# Mutating a nanobody against the SIS domain of an E. coli aminotransferase

## The starting design and how it sat

The starting design was a nanobody (VHH) of 115 residues, set against the SIS domain of glutamine--fructose-6-phosphate aminotransferase [isomerizing] from Escherichia coli. All structures and effects on binding described here are a prediction model's presumably sensible guesses, and none was measured.

Target sequence: ADELLSKVEHIQILACGTSYNSGMVSRYWFESLAGIPCDVEIASEFRYRKSAVRRNSLMITLSQSGETADTLAGLRLSKELGYLGSLAICNVPGSSLVRESDLALMTNAGTEIGVASTKAFTTQLTVLLMLVAKLSRLKGL

Starting nanobody: QLQLVESGGGLVQAGGSMRLSCAASRNIADFDPGWHRQAPGKQRELVAKIFEGGIYYADSVKGRFTISRDNTKNTVYLQMNSLKVEDTAVYYCAAFDPPRISLYWGQGTQVTVSS

Predicted starting complex, target first:
Amino acid sequence: ADELLSKVEHIQILACGTSYNSGMVSRYWFESLAGIPCDVEIASEFRYRKSAVRRNSLMITLSQSGETADTLAGLRLSKELGYLGSLAICNVPGSSLVRESDLALMTNAGTEIGVASTKAFTTQLTVLLMLVAKLSRLKGL
Amino acid sequence: QLQLVESGGGLVQAGGSMRLSCAASRNIADFDPGWHRQAPGKQRELVAKIFEGGIYYADSVKGRFTISRDNTKNTVYLQMNSLKVEDTAVYYCAAFDPPRISLYWGQGTQVTVSS
């Protein structure tokens, strides 16, 4: 059984730039399709906001490179704050975010040079929707 | 569905070595295997994993622990050398299936390092 994902009661998404937009779109899916409250936060602001962590919250980081400094800092801070676990959604398999997260889902945008923000946005949304569908199934929805 | 069964845990003196094994019921090559541990009163933490991007070790075990797998035996190993009292924990084998977004756990094996 998938013990970690079945326990998720809240989603915290950290991202910067266009990945933040992907997070904001997916928030409606988490809430309406999986019934899970979701907060999306710009990674640089995460450090300065309340450290209160919602019960059984999954930390999700969204990044194309997996090396975005503010997002990495947020992940590292979250490990001291009692999150249920961490999941990176990223295009680079060997990146710092992927290495340091409990789980990783790859956007698999291929080997394209200079990934356009539209392509990054679309592939991130695809992975987020797959995750929403998985969580919805685990909740019996 | 994937079943994981850990073995090899037990009592060991500080400075000693121990190898944990994790037998998988299906072809382990199709999964991203890893080892986590949970010390008394602490949250479960990632110790080591094998994934598409390579191999990861937590800073606390780097240079002392080695994760490996034998696909012909469907087994994942954790070789633990230079053991410290701080390594005392229940060690869990894990396997992640990214396409299905499914994470499988073993039941855990106790490792106790005595001074």
């Amino acid at each position: 059984a998938d013990e970690l994902l079945s326990k998720v009661e809240h989603i915290q998404i950290l991202a910067c730039g266009t990945s933040y937009n992907s997070g904001m779109v997916s928030r409606y899916w988490f809430e309406s399709l999986a019934g899970i409250p979701c907060d999306v936060e710009i990674a640089s602001e995460f450090r300065y906001r309340k450290s209160a962590v919602r019960r059984n919250s999954l930390m999700i980081t969204l990044s194309q490179s997996g090396e975005t400094a503010d997002t990495l800092a947020g992940l590292r801070l979250s490990k001291e704050l009692g999150y249920l676990g961490s999941l990176a959604i990223c295009n680079v398999p060997g990146s710092s975010l992927v290495r340091e997260s409990d789980l990783a889902l790859m956007t698999n945008a291929g080997t394209e040079i200079g990934v356009a923000s539209t392509k990054a946005f679309t592939t991130q949304l695809t992975v987020l929707l797959m995750l929403v569908a998985k969580l919805s199934r685990l909740k019996g929805l | 569905q994937l079943q994981l069964v850990e073995s090899g845990g037990g009592l060991v003196q500080a400075g000693g070595s121990m190898r944990l094994s994790c037998a998988a019921s299906r072809n382990i090559a199709d999964f991203d295997p890893g080892w986590h541990r949970q010390a008394p009163g602490k949250q479960r933490e990632l110790v080591a994993k094998i994934f598409e991007g390579g191999i990861y070790y937590a800073d606390s075990v780097k240079g002392r622990f080695t994760i490996s797998r034998d696909n012909t035996k469907n087994t994942v190993y954790l070789q633990m050398n230079s053991l410290k009292v701080e390594d005392t924990a229940v060690y869990y084998c894990a396997a992640f299936d990214p396409p299905r977004i499914s994470l499988y756990w073993g039941q855990g094996t106790q490792v106790t390092v005595s001074s």

Numbering runs sequentially along each chain and follows no antibody scheme.

In the binder's CDR2 loop, K49 hydrogen-bonded to the backbone of target V98 and S101. Binder F51 lay against target V98 and R99, Y56 against target R99 and E100, and E52 against target P93.

In CDR3, F96 covered the target's strand residues L103 and L105, while I101 reached target L105 and the helical M130, L131 and K134. That lysine also formed hydrogen bonds with binder S102 and the backbone of binder R100. The binder's own L103 touched target L4 and L103, and its backbone bonded to target D2. From the framework, Q43 met target G82 and W105 met target E3.

Each new design was made from, and compared with, the best one so far, called the reference.

## Design 1: F96M+P99W

Binder F96 had rested on target L103 and L105, while P99 only grazed target M130. With both replaced, the design was predicted to bind far more weakly. No reliable pose emerged. Losing the aromatic ring or putting a bulky residue in place of a rigid proline could each have disturbed CDR3.

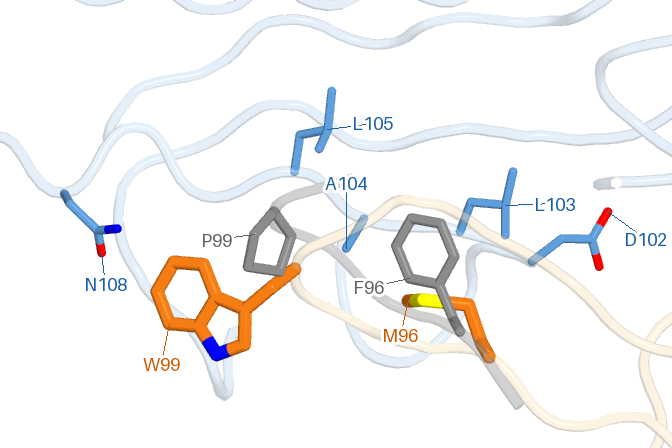
F96M+P99W near target L103, A104 and L105, with old side chains in gray, new ones in orange and target residues in blue. Only one of the repeated predictions is pictured each time, with dashes for its possible hydrogen bonds; only those that persist from model to model count as bonds in the text.

## Design 2: F51K

Lysine replaced the binder ring that lay on target V98 and R99. The modelled interface deteriorated sharply, and the nanobody could not be placed with confidence. Lysine probably made a poor cover for valine and brought a positive charge too close to the arginine.

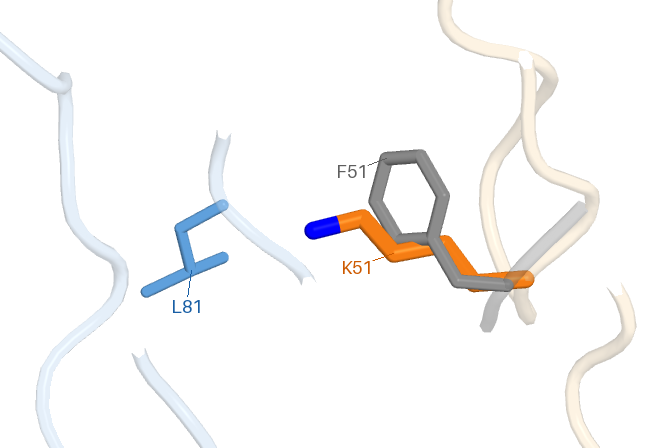
F51K with target L81, the old binder superimposed on the new pose.

## Design 3: Y56D+F96W+L103R

Binder Y56 had touched target R99 and E100, while binder F96 and L103 had covered target leucines. Predicted binding became much weaker, with no dependable pose. Two new charges and a larger ring had all entered packed positions, so the cause could not be narrowed to one.

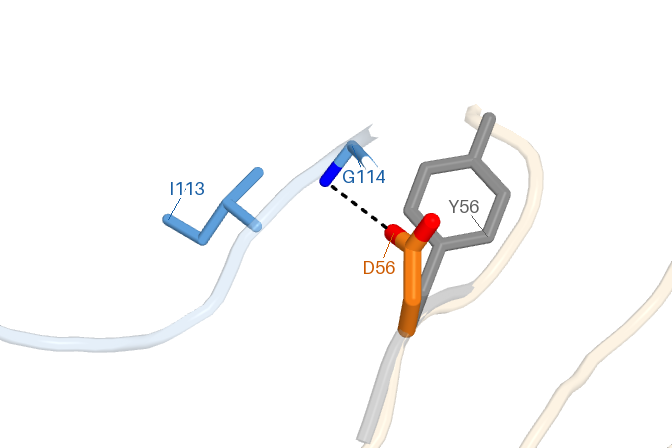
Y56D with target I113 and G114, the old binder overlaid on the new pose.

## Design 4: K49N

Binder K49 had bonded to the backbone of target V98 and S101 and leaned on target R99. Asparagine here made the modelled interface far worse and left the pose uncertain. Although it can donate hydrogen bonds, it probably lacked the reach and charge to engage those backbone carbonyls.

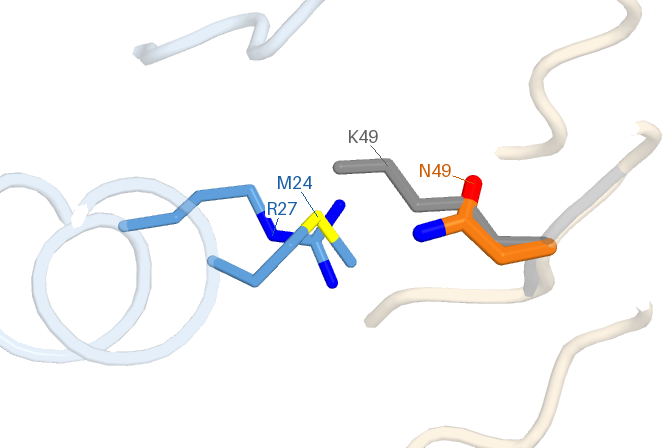
K49N with target M24 and R27, the old binder aligned to the new pose.

## Design 5: K49Y+Y56W+P99E

These mutations replaced the binder's backbone-bonding lysine, the tyrosine on target R99 and E100, and the proline near target M130. The design was predicted to bind much more weakly and had no settled placement. Given design 4, losing K49 may have been enough.

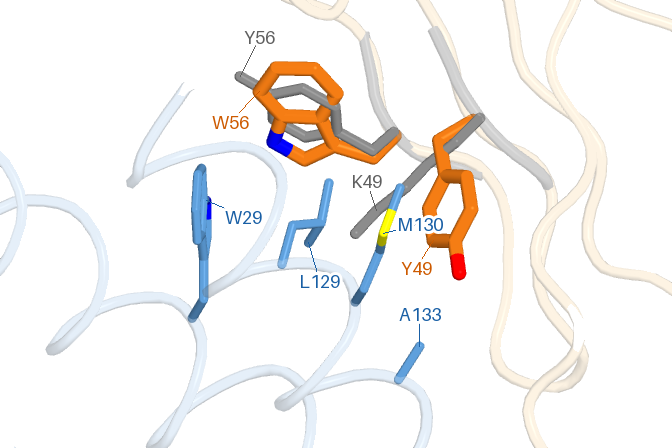
K49Y+Y56W with target W29, L129 and M130, the old binder overlaid on the new pose.

## Design 6: K49E+I101Q

Binder K49 had held the target backbone, and I101 had nestled among target L105, M130, L131 and K134. The modelled interface deteriorated severely, leaving no trustworthy contacts. Either mutation was a plausible cause: a carboxylate cannot donate hydrogen bonds to carbonyls, and glutamine is costly to bury among hydrophobic residues.

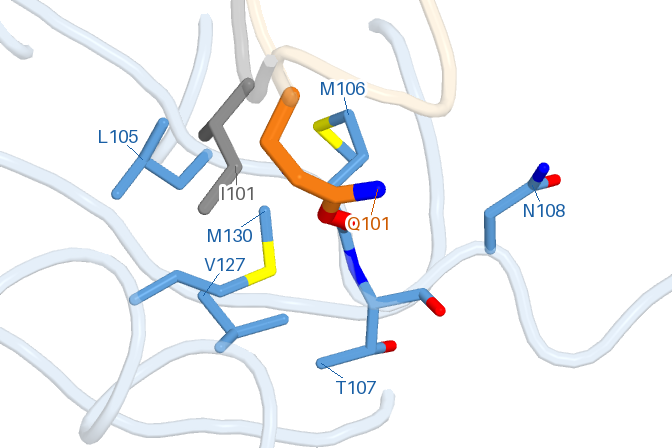
I101Q with target L105, V127 and M130, the old binder superimposed on the new pose.

## Design 7: E52T+P98Y

Binder E52 had rested against target P93, and P98 had just brushed target L105. Far weaker binding was predicted, without a convincing pose. Such modest contacts did not explain the loss, although removing the proline may have changed the shape of CDR3. The starting design remained the reference.

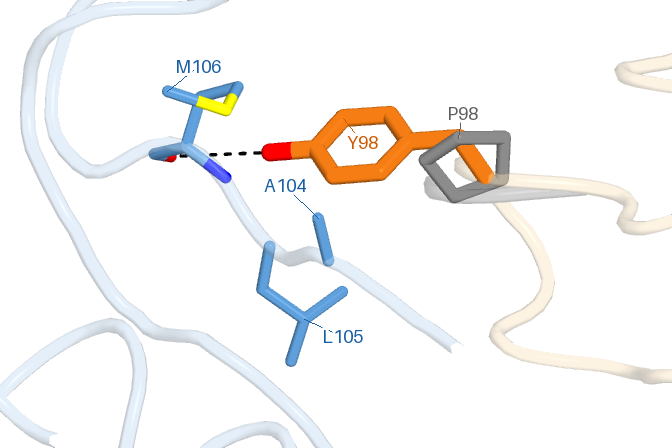
P98Y beside target A104, L105 and M106.

## Design 8: R100D

Binder R100 had bonded to target K134 through its backbone, which put two positive residues close together. With aspartate, the design was predicted to bind more tightly.

D100 kept the backbone bond and added a salt bridge to the same lysine. Binder K49 also gained a hydrogen bond to the backbone of target R99. The likely benefit was the exchange of a like charge for a complementary one. This design became the reference.

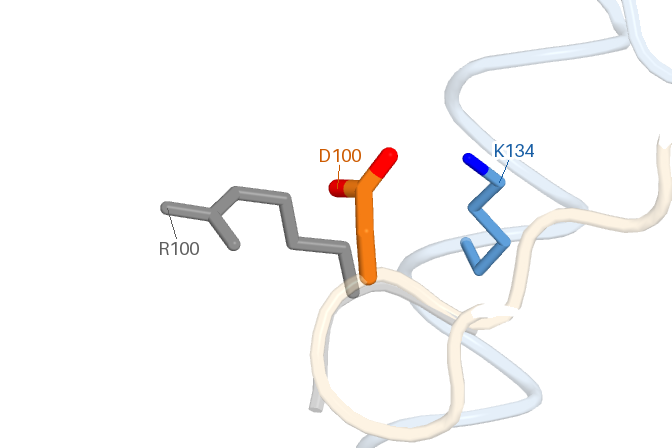
R100D beside target K134.

## Design 9: E52R

In the new reference, binder E52 had no consistent contact with the target. Changing it to arginine weakened predicted binding.

Both R52 and binder F51 now touched target P93, and binder R44 formed a salt bridge with target E3. However, binder H36 lost a contact with target D102, binder L103 left target L4, and K49 lost its added bond. The nanobody may have shifted, giving up more than it gained.

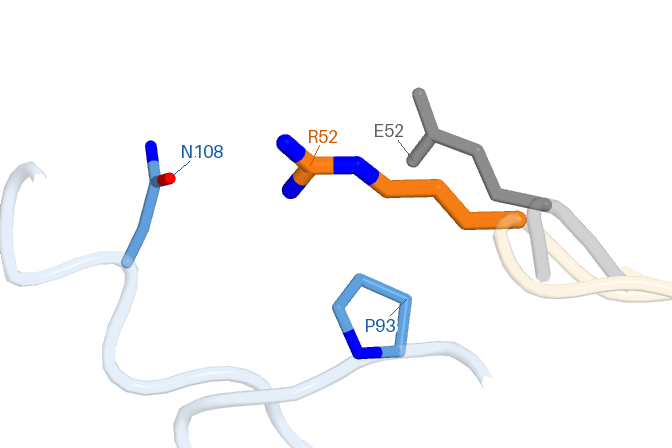
E52R near target P93 and N108.

## Design 10: L103R

Binder L103 had sat against target L4 and L103, with its backbone bonded to target D2. The modelled interface deteriorated greatly with arginine, and no pose was well supported. A charged group probably could not substitute for packing between leucines. Isolating this mutation suggested that it could have sufficed to spoil design 3.

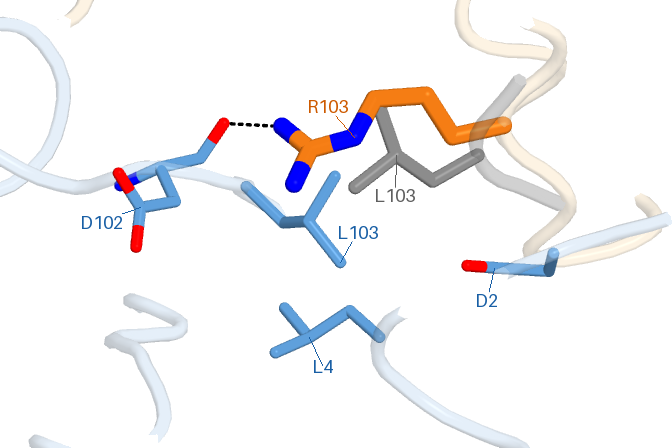
L103R among target D2, L4, D102 and L103.

## Design 11: F51Y+D100A

Binder F51 had covered target V98 and R99, and D100 had paired with target K134. The double mutant was predicted to bind more weakly.

Y51 kept the ring's contacts and added a hydrogen bond to the backbone of target P93, but A100 hardly reached the lysine. The contacts lost in design 9 disappeared here too. The missing salt bridge was a likely cause, though the tyrosine may have contributed.

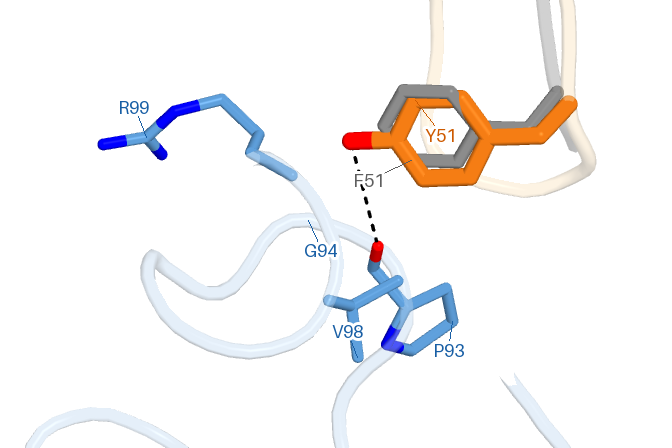
F51Y with target P93, G94, V98 and R99.

## Design 12: P98V

Valine replaced the binder proline that skimmed target L105. Predicted binding stayed about the same, and the mutation was not kept.

V98 touched that leucine just as lightly. Binder W105 gained contact with target L4, while K49 lost its bond to target R99. Proline was apparently dispensable here, so the trouble in design 7 more likely came from tyrosine's bulk, from E52T, or from both.

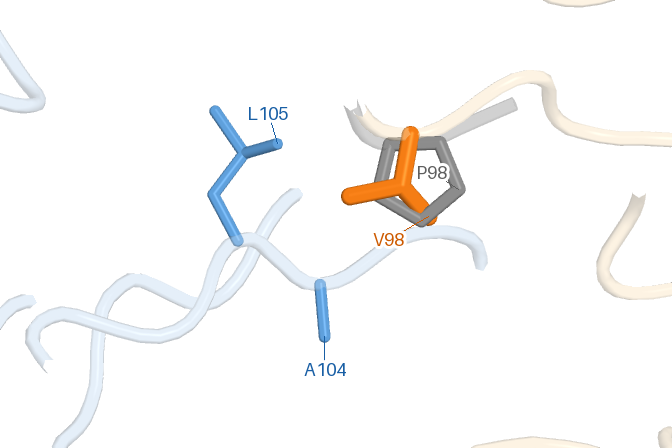
P98V beside target A104 and L105.

## Design 13: F51Y+I101L

In the reference, binder F51 lay on target V98 and R99, and I101 touched target L5, L105, M130, L131 and K134. These two conservative mutations were predicted to weaken binding drastically, and the pose became unreliable.

Since Y51 had been compatible with a defined pose in design 11, suspicion fell on I101L. Leucine branches farther from the backbone than isoleucine and may have fitted poorly, but it was not tested alone.

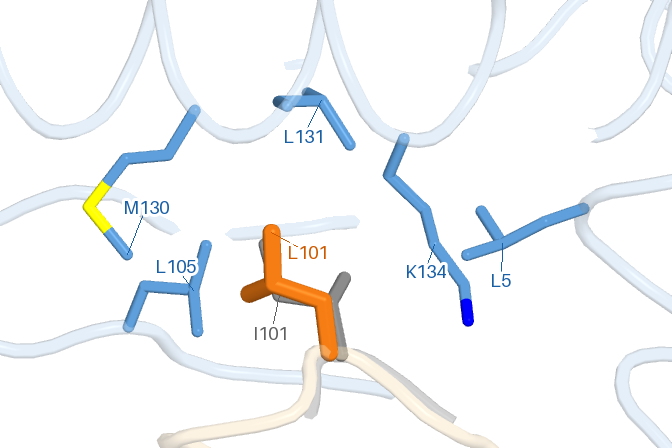
I101L among target L5, L105, M130, L131 and K134.

## Design 14: Y56W

Binder Y56 had lain along target R99 and E100. With tryptophan, the modelled interface was essentially as good as before. W56 touched the same residues, although binder H36 lost contact with target D102. Either ring seemed able to cover these long side chains, and the reference kept tyrosine.

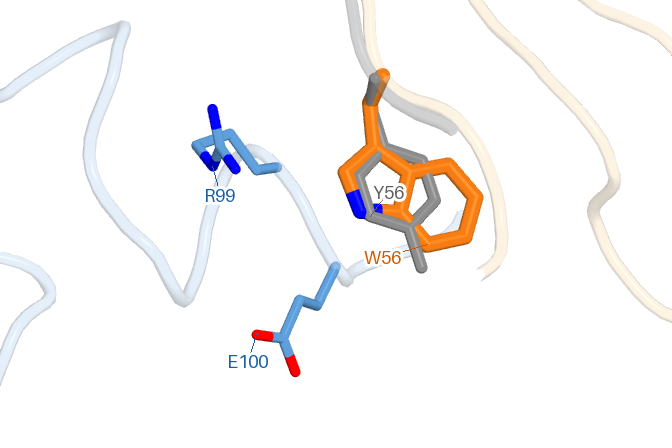
Y56W against target R99 and E100.

## Design 15: F96V+I101Q

Binder F96 and I101 had shared target L105 and together covered the hydrophobic surface from strand to helix. Much weaker binding was predicted, and no credible placement remained. Shrinking one side chain while making the other polar probably removed too much of that cover.

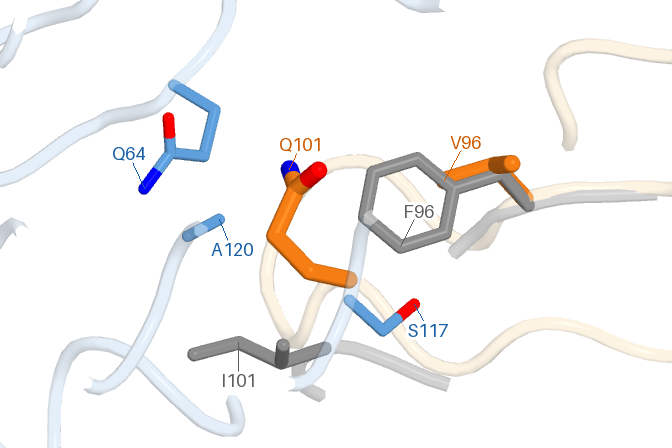
F96V+I101Q with target Q64, S117 and A120, the old binder aligned to the new pose.

## Design 16: E52R+D100R+S102D

Binder E52 had lacked a steady partner, while D100 had formed a salt bridge and S102 a hydrogen bond with target K134. The modelled interface improved, and all three mutations passed into the reference.

Binder D102 now supplied the salt bridge. The restored R100 only grazed target K134, as R52 did target P93. Binder W105 gained contact with target L4, and K49 lost its bond to target R99.

The acidic partner for the lysine had in effect moved along CDR3, perhaps to a better position. Because E52R alone had been unfavorable, S102D was a plausible source of the gain, but no design isolated it.

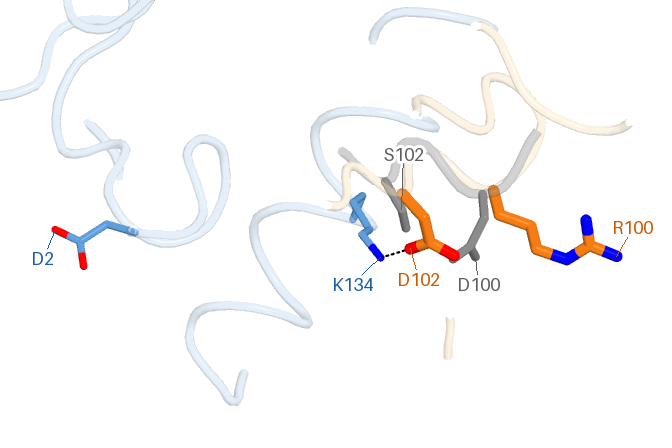
D100R+S102D near target D2 and K134.

## Design 17: P33V+D97N

Neither binder P33, in CDR1, nor D97, in CDR3, had made lasting contact with the target. The design was predicted to bind more tightly and became the reference.

V33 and N97 made no steady target contacts either, so contacts did not explain the gain. One or both mutations may have helped the loops adopt a suitable shape.

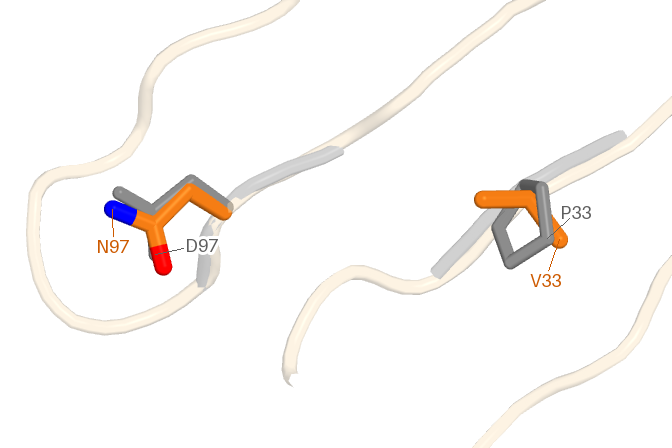
P33V+D97N, with no target residue close enough to be drawn.

## Design 18: Y56D+I101Q+L103D

Binder Y56 had covered target R99 and E100, I101 the patch around target M130, and binder L103 the target's L4 and L103. The modelled interface deteriorated steeply, no firm pose was found, and the reference stood. Replacing three packing residues with polar or charged ones probably made the surface too costly to strip of water.

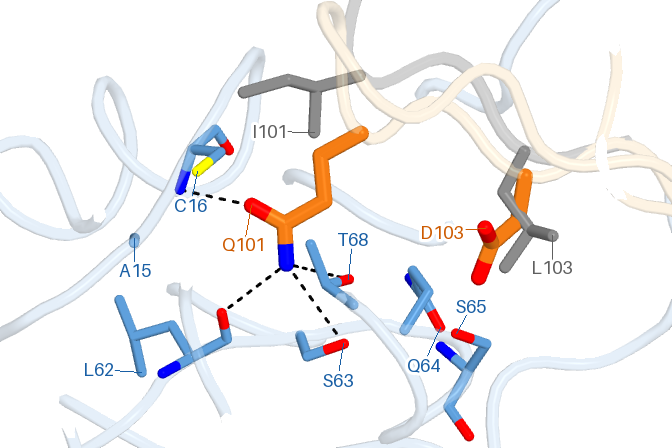
I101Q+L103D with target C16, L62 and Q64, the old binder overlaid on the new pose.

## The resulting nanobody

Design 17 was the best overall, with a confidently modelled interface and far tighter predicted binding than the start. It carried P33V+E52R+D97N+S102D, position 100 having returned to arginine.

Final sequence: QLQLVESGGGLVQAGGSMRLSCAASRNIADFDVGWHRQAPGKQRELVAKIFRGGIYYADSVKGRFTISRDNTKNTVYLQMNSLKVEDTAVYYCAAFNPPRIDLYWGQGTQVTVSS

The original packing core remained, flanked by the salt bridge from binder D102 to target K134. In this model, binder R52 touched target P93 and hydrogen-bonded to target N108. From the framework, H36 met target D102 and Q43 bonded to the backbone of target G82.

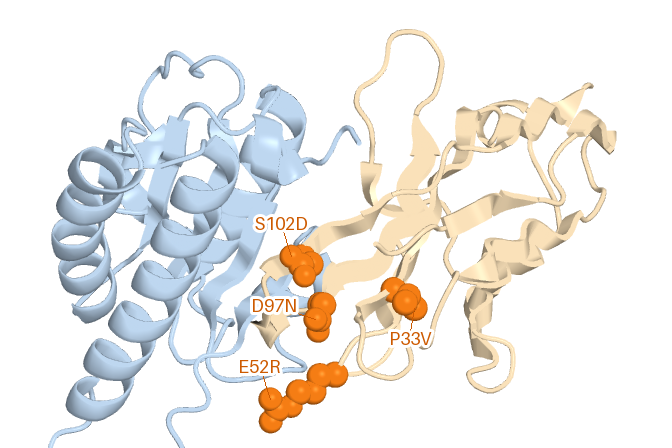
The whole final complex, with the target in pale blue, the binder in pale orange and side chains that differ from the start as orange spheres.

## What this target wants from a binder

In CDR2, the predictions favored lysine at binder position 49 to reach the backbone of target V98 and S101, phenylalanine at 51 over target V98 and R99, and either tyrosine or tryptophan at 56. In CDR3, they favored keeping the hydrophobic F96, I101 and L103 on the target's leucine-rich surface. They also favored an acidic partner for target K134, supplied from binder position 100 or, in the best design, 102.

There was more room for change away from this core: binder position 98 accepted valine, and P33V+D97N helped as a pair. R52 belonged to the best design but was unfavorable when introduced alone.

The clearest things to avoid, each predicted to be very damaging alone, were shortening binder K49 to asparagine and putting a positive charge at binder position 51 or 103. Every design that altered binder F96 or I101 also fared far worse, though always alongside other mutations, so the predictions favored preserving both the shape and the hydrophobic character of those side chains.